# Substitutions in a minibinder against an Acidobacteriota response regulatory domain

The starting design is a 76-residue minibinder that lays two helices against a response regulatory domain-containing protein from unclassified Acidobacteriota. All structures and binding outcomes here are computed, and none has been checked by experiment.

Target sequence: MNTFDSAGPSKRPVALLVEDHADTRQMYAEFLSFAYDVVEAGDGAQALALARERRPDVLITDLSLPVIDGFELVERVRKDPGLAGIAIICLSGYGGHQHDERAREAGCDRILQKPCTPDTLADVAAELLRERAGEA

Starting design: SSNMTKEEIKEAIKELEERFMKLLFEVYPEVKSLIKGDMSNGEKERLMRKVLGENSEEFKALQEGIKELREMLEAQ

The predicted pose of the binder on its target:
């Protein structure tokens, strides 16, 4: 008789991490990889292409990005019907109420102030995904 | 003093951001050296969280300093 663990092998959620600073991106990706299948992008155009290809569960993006900035990236993801439901965490190097409001208007679900440690980022991602799963 | 220019505030923010990232890049490789090949991903994550937590007061102090400087910059 099988002692059935109804959870089975866990499927790892996919995280798309967008950060133009390579060393920072690599460190965040490594920490996230303990729980996520991580896809990395160094600019907003690469990020948008990868979002379409990989359909991540969470997009973690710097708002300051080359080529397509993070505000425009988030807006384009939200306007794409195939991607609009992706959980989005925005990393902001700016404080202030107006900047946060612009990020929320673009479609960020969470705003984290830079700099942050990778465990803080992972906590926010896990909390957001749990909330969205409970809302479904 | 209250006489810092926008440029001086921006440089102070950059300095604190660099100190935060420098600390993080000093701590993170140290914990990686403790990871053993037979550890699960959960065990690795807990170890890294523990070591990051041992430095949490310094990370928080740097983040608070950055927040205060950003608020000063917005007040300009």

From binder helix 1, Phe20 rests on the target loop at Pro115, Cys116 and Thr117, while Leu24, Phe25 and Tyr28 gather around target Met27. From helix 2, Asn41, Lys44, Glu45 and Met48 surround target Phe34, and Leu52, Phe59 and Ile66 follow the target from Asp119 back to Pro115. Binder Lys32 and Arg49 form salt bridges with target Glu30 and Asp123, respectively.

Each design is built on the current lead, initially this starting sequence, and compared with it. Substitutions always refer to the binder.

## Design 1: Lys36→Asp/Glu54→Gln

The first design, Lys36→Asp/Glu54→Gln, leaves predicted binding about the same. Position 36 lies in a binder loop and position 54 in helix 2, and neither holds a lasting contact with the target before or after. That probably explains why both charges can change so freely. The pair is not kept.

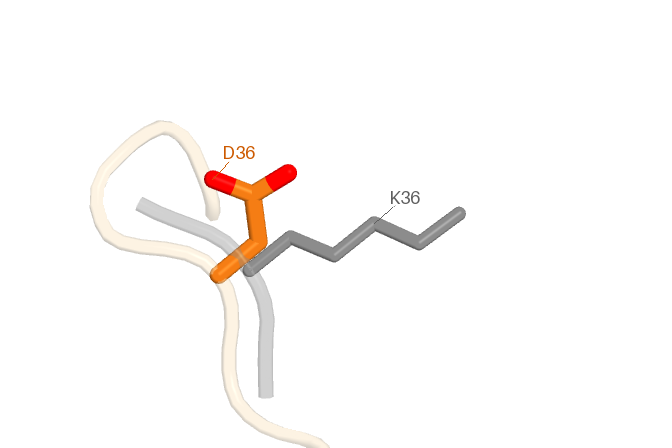
Lys36→Asp, with the old side chain in gray and the new in orange; target residues, blue in these close-ups, are too distant to appear here. Dashes in these pictures mark polar contacts in a single prediction; the text counts only contacts that most of the models share.

## Design 2: Leu52→Ile

Against the target, the Leu52→Ile variant is predicted to perform on par with the current lead. In helix 2, leucine lies against target Pro118 and Asp119. Isoleucine keeps both and reaches Thr117, so a similarly sized hydrophobic side chain seems to serve equally well. Leucine stays.

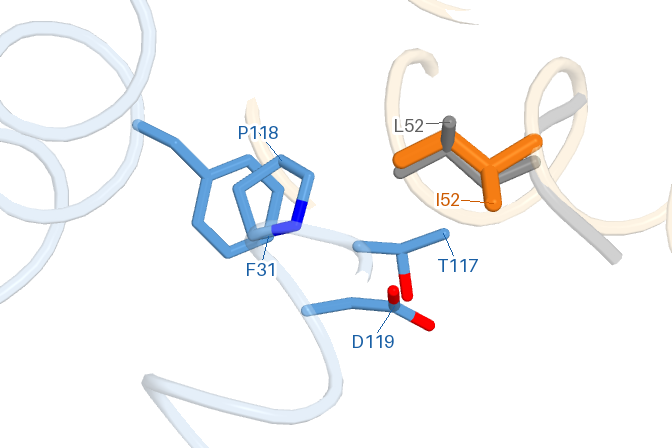
Leu52→Ile beside target Phe31, Thr117, Pro118 and Asp119.

## Design 3: Glu17→Phe/Phe59→Trp

The binder with Glu17→Phe/Phe59→Trp is a far weaker predicted hit than the current lead. Originally, Glu17 in helix 1 only grazes target Pro115, and Phe59 in helix 2 sits on target Thr117. The variant cannot be placed reliably, so its contacts are unknown. Two larger side chains may crowd this target loop, but neither can be blamed individually. Both are dropped.

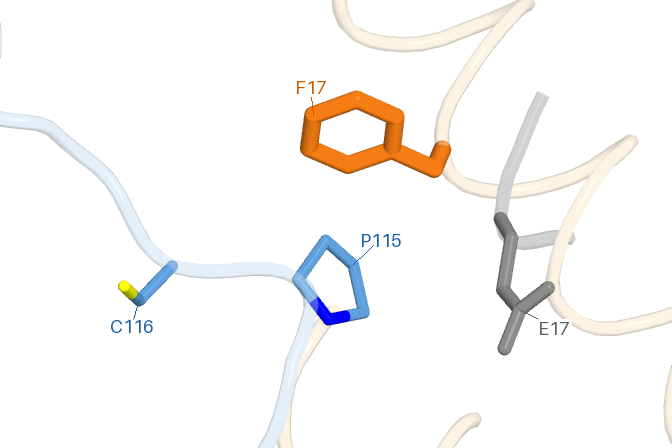
Glu17→Phe near target Pro115 and Cys116, with the variant laid onto the earlier design's pose.

## Design 4: Phe20→Gly

Carrying Phe20→Gly, the binder is severely impaired in predicted binding. The phenylalanine ring covers target Pro115, Cys116 and Thr117, whereas glycine merely brushes Pro115. Binder Leu24 also loses target Pro118, and Leu52 loses Asp119.

New contacts from binder Lys10 to target Tyr94, and from binder Glu17 to target Lys114 and Pro115, do not compensate. Removing the ring likely leaves a hydrophobic gap, and glycine may also loosen helix 1. Phe20 stays.

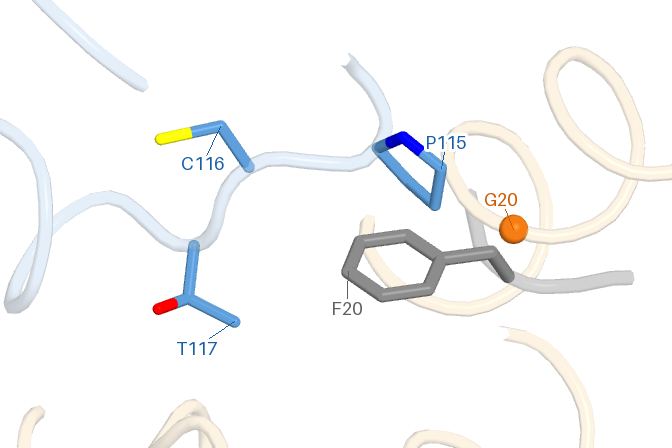
Phe20→Gly opposite target Pro115, Cys116 and Thr117.

## Design 5: Arg70→Glu

The computed binding verdict for Arg70→Glu is steady. In helix 2, arginine donates hydrogen bonds to the backbone of target Gly93 and Lys114. Glutamate cannot do that and leans on target Tyr94, while binder Phe25 picks up target Thr24. Either the hydrogen bonds add little or the new packing offsets their loss. The lead is unchanged.

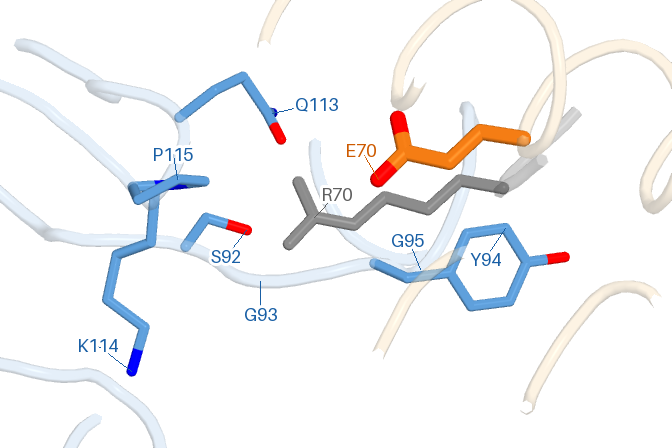
Arg70→Glu among target residues including Gly93, Tyr94 and Lys114.

## Design 6: Glu45→Lys/Leu52→Glu

Next comes Glu45→Lys/Leu52→Glu, which badly hurts predicted binding. Both positions are in helix 2. Position 45 trades packing against target Phe31 and Phe34 for a salt bridge with Asp123. Position 52 leaves target Pro118, touches Thr117 and puts a negative charge close to Asp119.

Repulsion where a hydrophobic residue once sat is a plausible cause, although the lost packing at position 45 could also contribute. Neither substitution is kept.

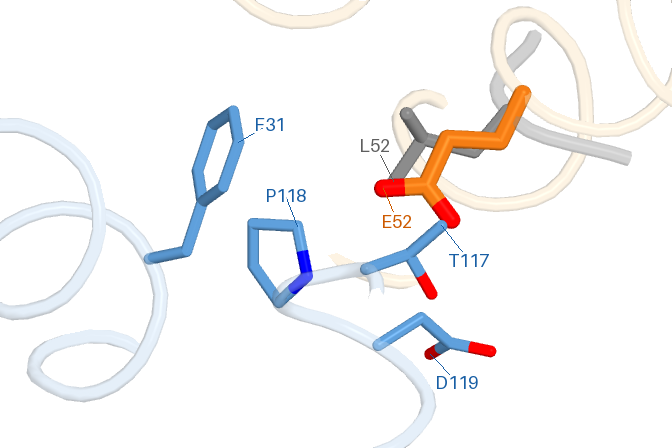
Leu52→Glu beside target Phe31, Thr117, Pro118 and Asp119.

## Design 7: Glu74→Asn

The Glu74→Asn variant performs much like the current lead in the prediction. Near the end of helix 2, glutamate touches target Gly96, and asparagine instead hydrogen-bonds to the backbone of Gly95. The exchange seems to matter little at this edge of the interface, and Glu74 stays.

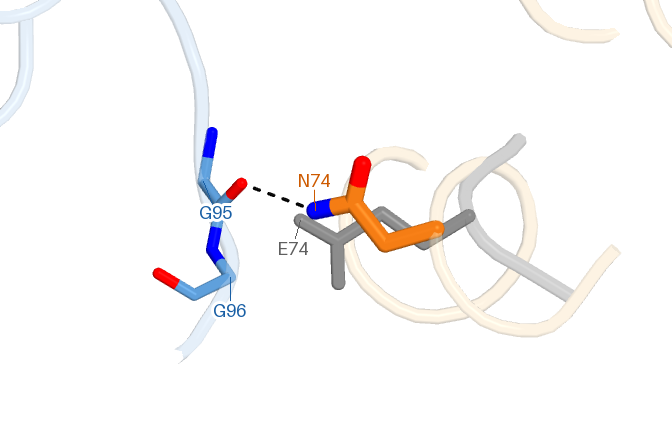
Glu74→Asn next to target Gly95 and Gly96.

## Design 8: Val27→Leu

With Val27→Leu, the binder is a stronger predicted hit and becomes the current lead. Neither side chain at this helix 1 position maintains contact with the target, and binder Leu24 even loses target Thr117, so the contacts do not explain the gain. Leucine generally suits a helix better than the β-branched valine and may steady the binder's own fold.

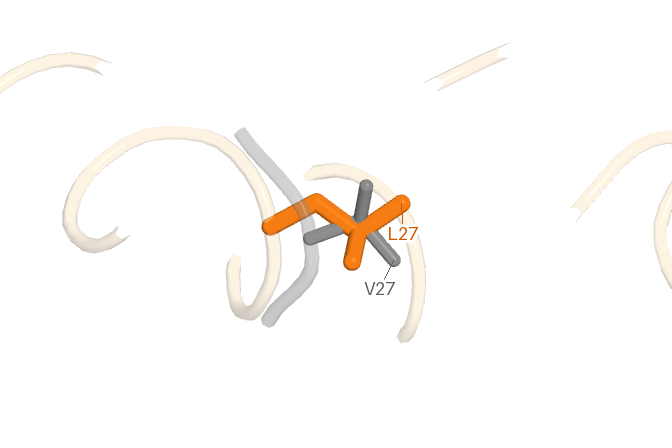
Val27→Leu, with no target residue near enough to be drawn.

## Design 9: Asn41→Leu

Carrying Asn41→Leu, the binder is essentially unchanged in predicted binding from the lead, which now includes Leu27. Asparagine in helix 2 rests against target Phe34, while leucine only skims Arg12, Ser33 and Phe34. The added hydrophobic surface apparently finds no snug place to sit, and it is not adopted.

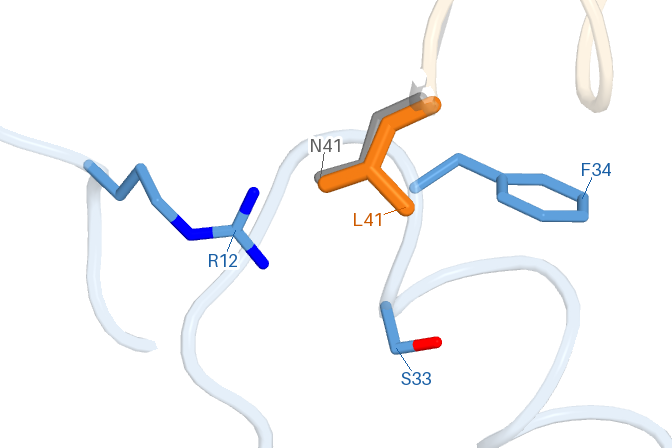
Asn41→Leu near target Arg12, Ser33 and Phe34.

## Design 10: Glu74→Ala

For Glu74→Ala, the computed verdict is no real change in binding. In the current lead, Glu74 lies against target His97 and hydrogen-bonds to its backbone, while alanine has no lasting partner. Binder Tyr28 also shifts from target Pro118 to Glu30. Together with the asparagine variant, this suggests that position 74 contributes little. The lead stands.

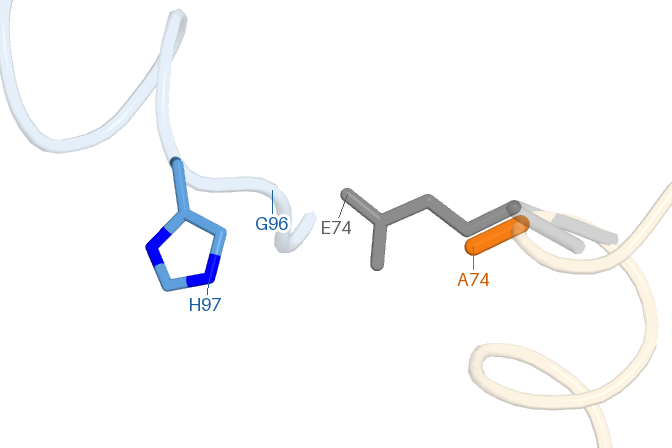
Glu74→Ala near target Gly96 and His97.

## Design 11: Glu18→Asp/Tyr28→Trp

The helix 1 pair Glu18→Asp/Tyr28→Trp makes no appreciable difference to predicted binding. Position 18 stays clear of the target with either residue. Binder Tyr28 packs against target Met27 and Pro118 and hydrogen-bonds to the Met27 backbone. Tryptophan keeps the packing, adds target Phe31 and hydrogen-bonds to Glu30 instead. The larger ring appears to fit without benefit, and the pair is set aside.

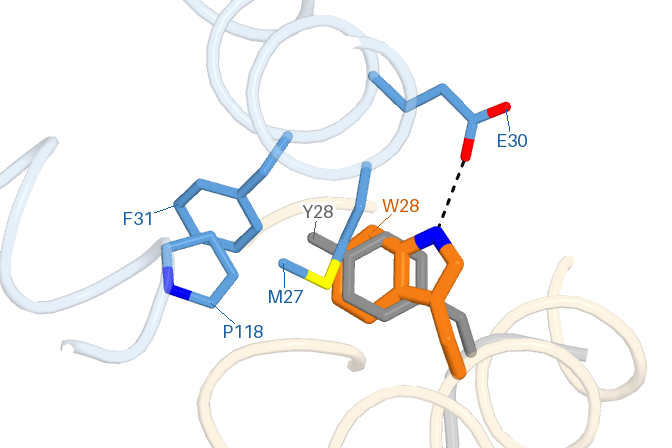
Tyr28→Trp among target Met27, Glu30, Phe31 and Pro118.

## Design 12: Glu17→Leu/Phe25→Tyr

Against the target, Glu17→Leu/Phe25→Tyr is predicted to perform far worse than the current lead. In the lead's helix 1, Glu17 just reaches target Pro115, and Phe25 lies across target Asp23, Thr24 and Met27. The variant has no dependable modelled position.

The tyrosine hydroxyl may fit poorly, but this is also another large loss involving a hydrophobic residue at position 17. The causes cannot be separated, and both substitutions are dropped.

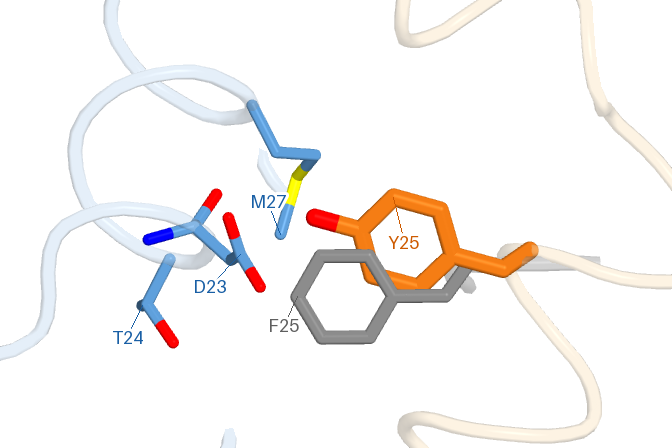
Phe25→Tyr by target Asp23, Thr24 and Met27, with the variant laid onto the earlier design's pose.

## Design 13: Lys44→Ile

The binder with Lys44→Ile is a weaker predicted hit. Both side chains contact target Phe34 from helix 2. Binder Tyr28 moves from target Pro118 to Glu30, but it also does so harmlessly with Glu74→Ala, so the contacts offer no clear explanation. Lysine's long, flexible chain may suit the aromatic ring, or the helix, better than branched isoleucine. Lys44 stays.

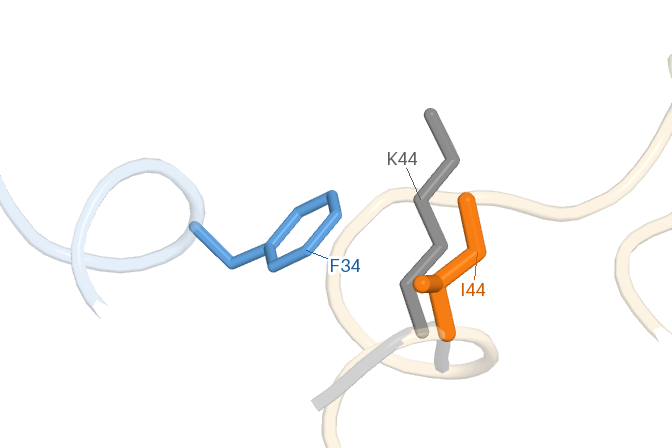
Lys44→Ile against target Phe34.

## Design 14: Tyr28→Trp

Carrying Tyr28→Trp alone, the binder matches the current lead in predicted binding. Tryptophan again keeps target Met27 and Pro118, adds Phe31, and swaps the Met27 backbone hydrogen bond for one to Glu30. This suggests that Glu18→Asp was masking no benefit in design 11. The lead keeps its tyrosine.

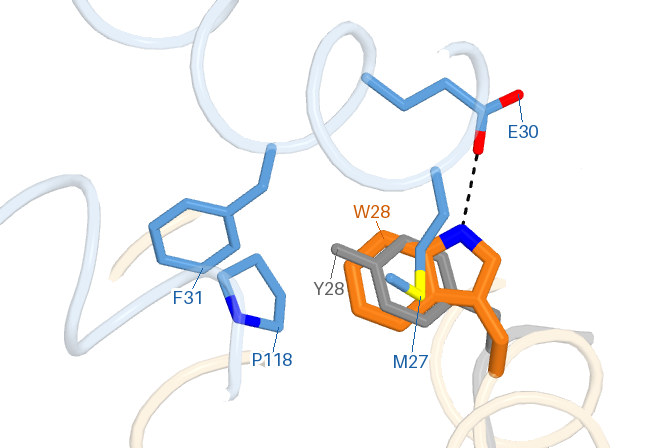
Tyr28→Trp as a single substitution, with target Met27, Glu30, Phe31 and Pro118.

## Design 15: Asn41→Asp

The predicted binding verdict for Asn41→Asp is steady. Aspartate keeps asparagine's contact with target Phe34 and adds a salt bridge to Arg12. Elsewhere, binder Arg70 settles against target Gly93, and binder Tyr28 loses target Pro118. An exposed salt bridge competes with water, which may be why it brings no net gain. The substitution is not kept.

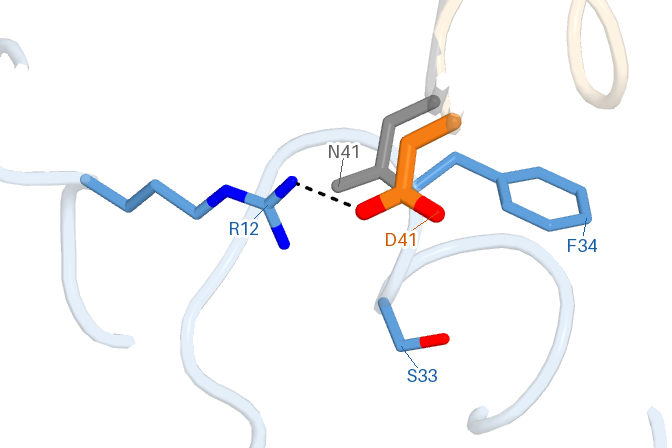
Asn41→Asp near target Arg12, Ser33 and Phe34.

## Design 16: Glu17→Gln/Tyr28→Pro

Turning to Glu17→Gln/Tyr28→Pro, this pair hurts predicted binding. Like glutamate, Gln17 makes only glancing contact, here with target Gly93, Lys114 and Pro115. Pro28 gives up the tyrosine's hold on target Met27 and Pro118, and binder Lys32 loses its salt bridge to target Glu30.

Proline lacks a backbone hydrogen to donate and may distort helix 1, though a contribution from Gln17 cannot be excluded. Both are dropped.

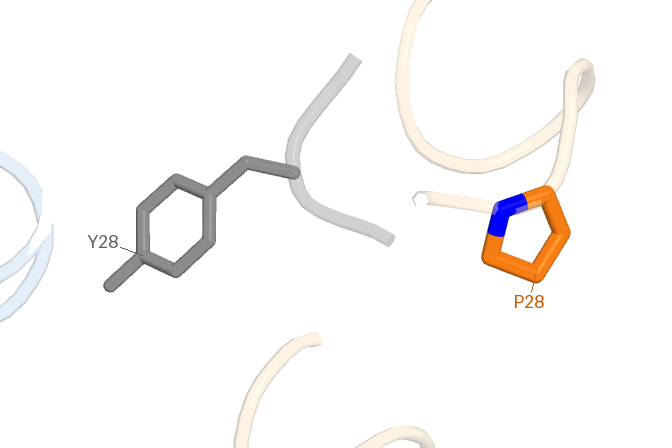
Tyr28→Pro, with the old binder laid onto the new pose and no target residue close enough to be drawn.

## Design 17: Tyr28→Gln/Glu45→Asp

The Tyr28→Gln/Glu45→Asp variant is predicted to outperform the current lead and replaces it. Gln28 gives up target Pro118 and the Met27 backbone hydrogen bond, but lies along Met27, Glu30 and Phe31 and hydrogen-bonds to Glu30. The shorter Asp45 only brushes target Phe34 and Ala35, where glutamate packed against Phe34.

Binder Leu24, Val31 and Ile35 gain contacts with target Tyr28, Phe31 and Phe34, respectively. Meanwhile, binder Asn41 loses target Phe34, and Arg49 loses Phe31.

Smaller side chains may let the binder settle more closely onto this aromatic patch. The Glu30 hydrogen bond is unlikely to be the whole explanation, since tryptophan forms one without benefit. Neither substitution is tested alone, so the credit belongs to the pair.

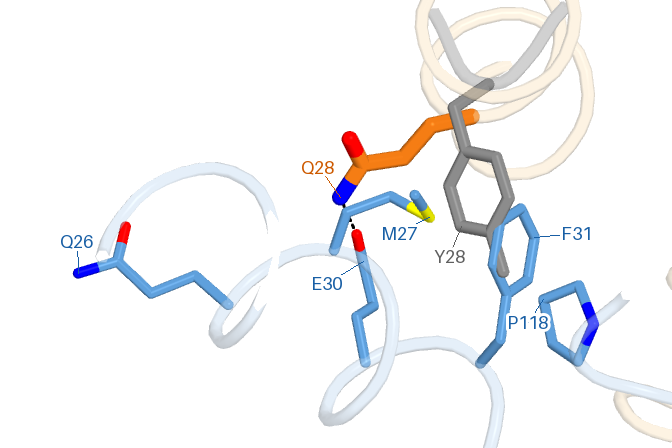
Tyr28→Gln among target Gln26, Met27, Glu30, Phe31 and Pro118.

## The resulting design

The best design overall carries Val27→Leu/Tyr28→Gln/Glu45→Asp. It has a confidently modelled interface and better predicted binding than the starting design.

Final sequence: SSNMTKEEIKEAIKELEERFMKLLFELQPEVKSLIKGDMSNGEKDRLMRKVLGENSEEFKALQEGIKELREMLEAQ

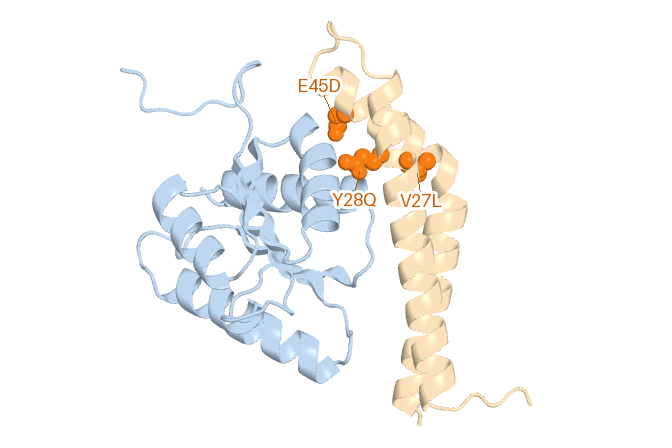
The whole final complex, with the target in pale blue, the binder in pale orange and the side chains that differ from the start as orange spheres.

## What this target wants from a binder

The predictions favor hydrophobic coverage of two neighboring target surfaces. On the stretch from Pro115 to Asp119, binder Phe20 has the clearest support, flanked by Phe59, Ile66 and leucine or isoleucine at position 52. On the target helix bearing Met27, Tyr28, Phe31 and Phe34, the binder packs with Met21, Leu24, Phe25, Val31, Ile35 and Met48, and lysine is preferred to isoleucine at position 44.

Binder Gln28 with Asp45 is favored as a pair, as is a helix-friendly leucine at position 27. Binder Lys32 and Arg49 complement target Glu30 and Asp123, although their value is not tested directly. Positions 18, 36, 41, 54, 70 and 74 tolerate the substitutions tried, and added contacts alone do not guarantee a gain.

The predictions argue most directly against glycine at binder position 20 and isoleucine at 44. Evidence from pairs also urges caution with an acid at 52 facing target Asp119, lysine at 45, proline at 28, larger rings at 25 or 59, and replacing Glu17.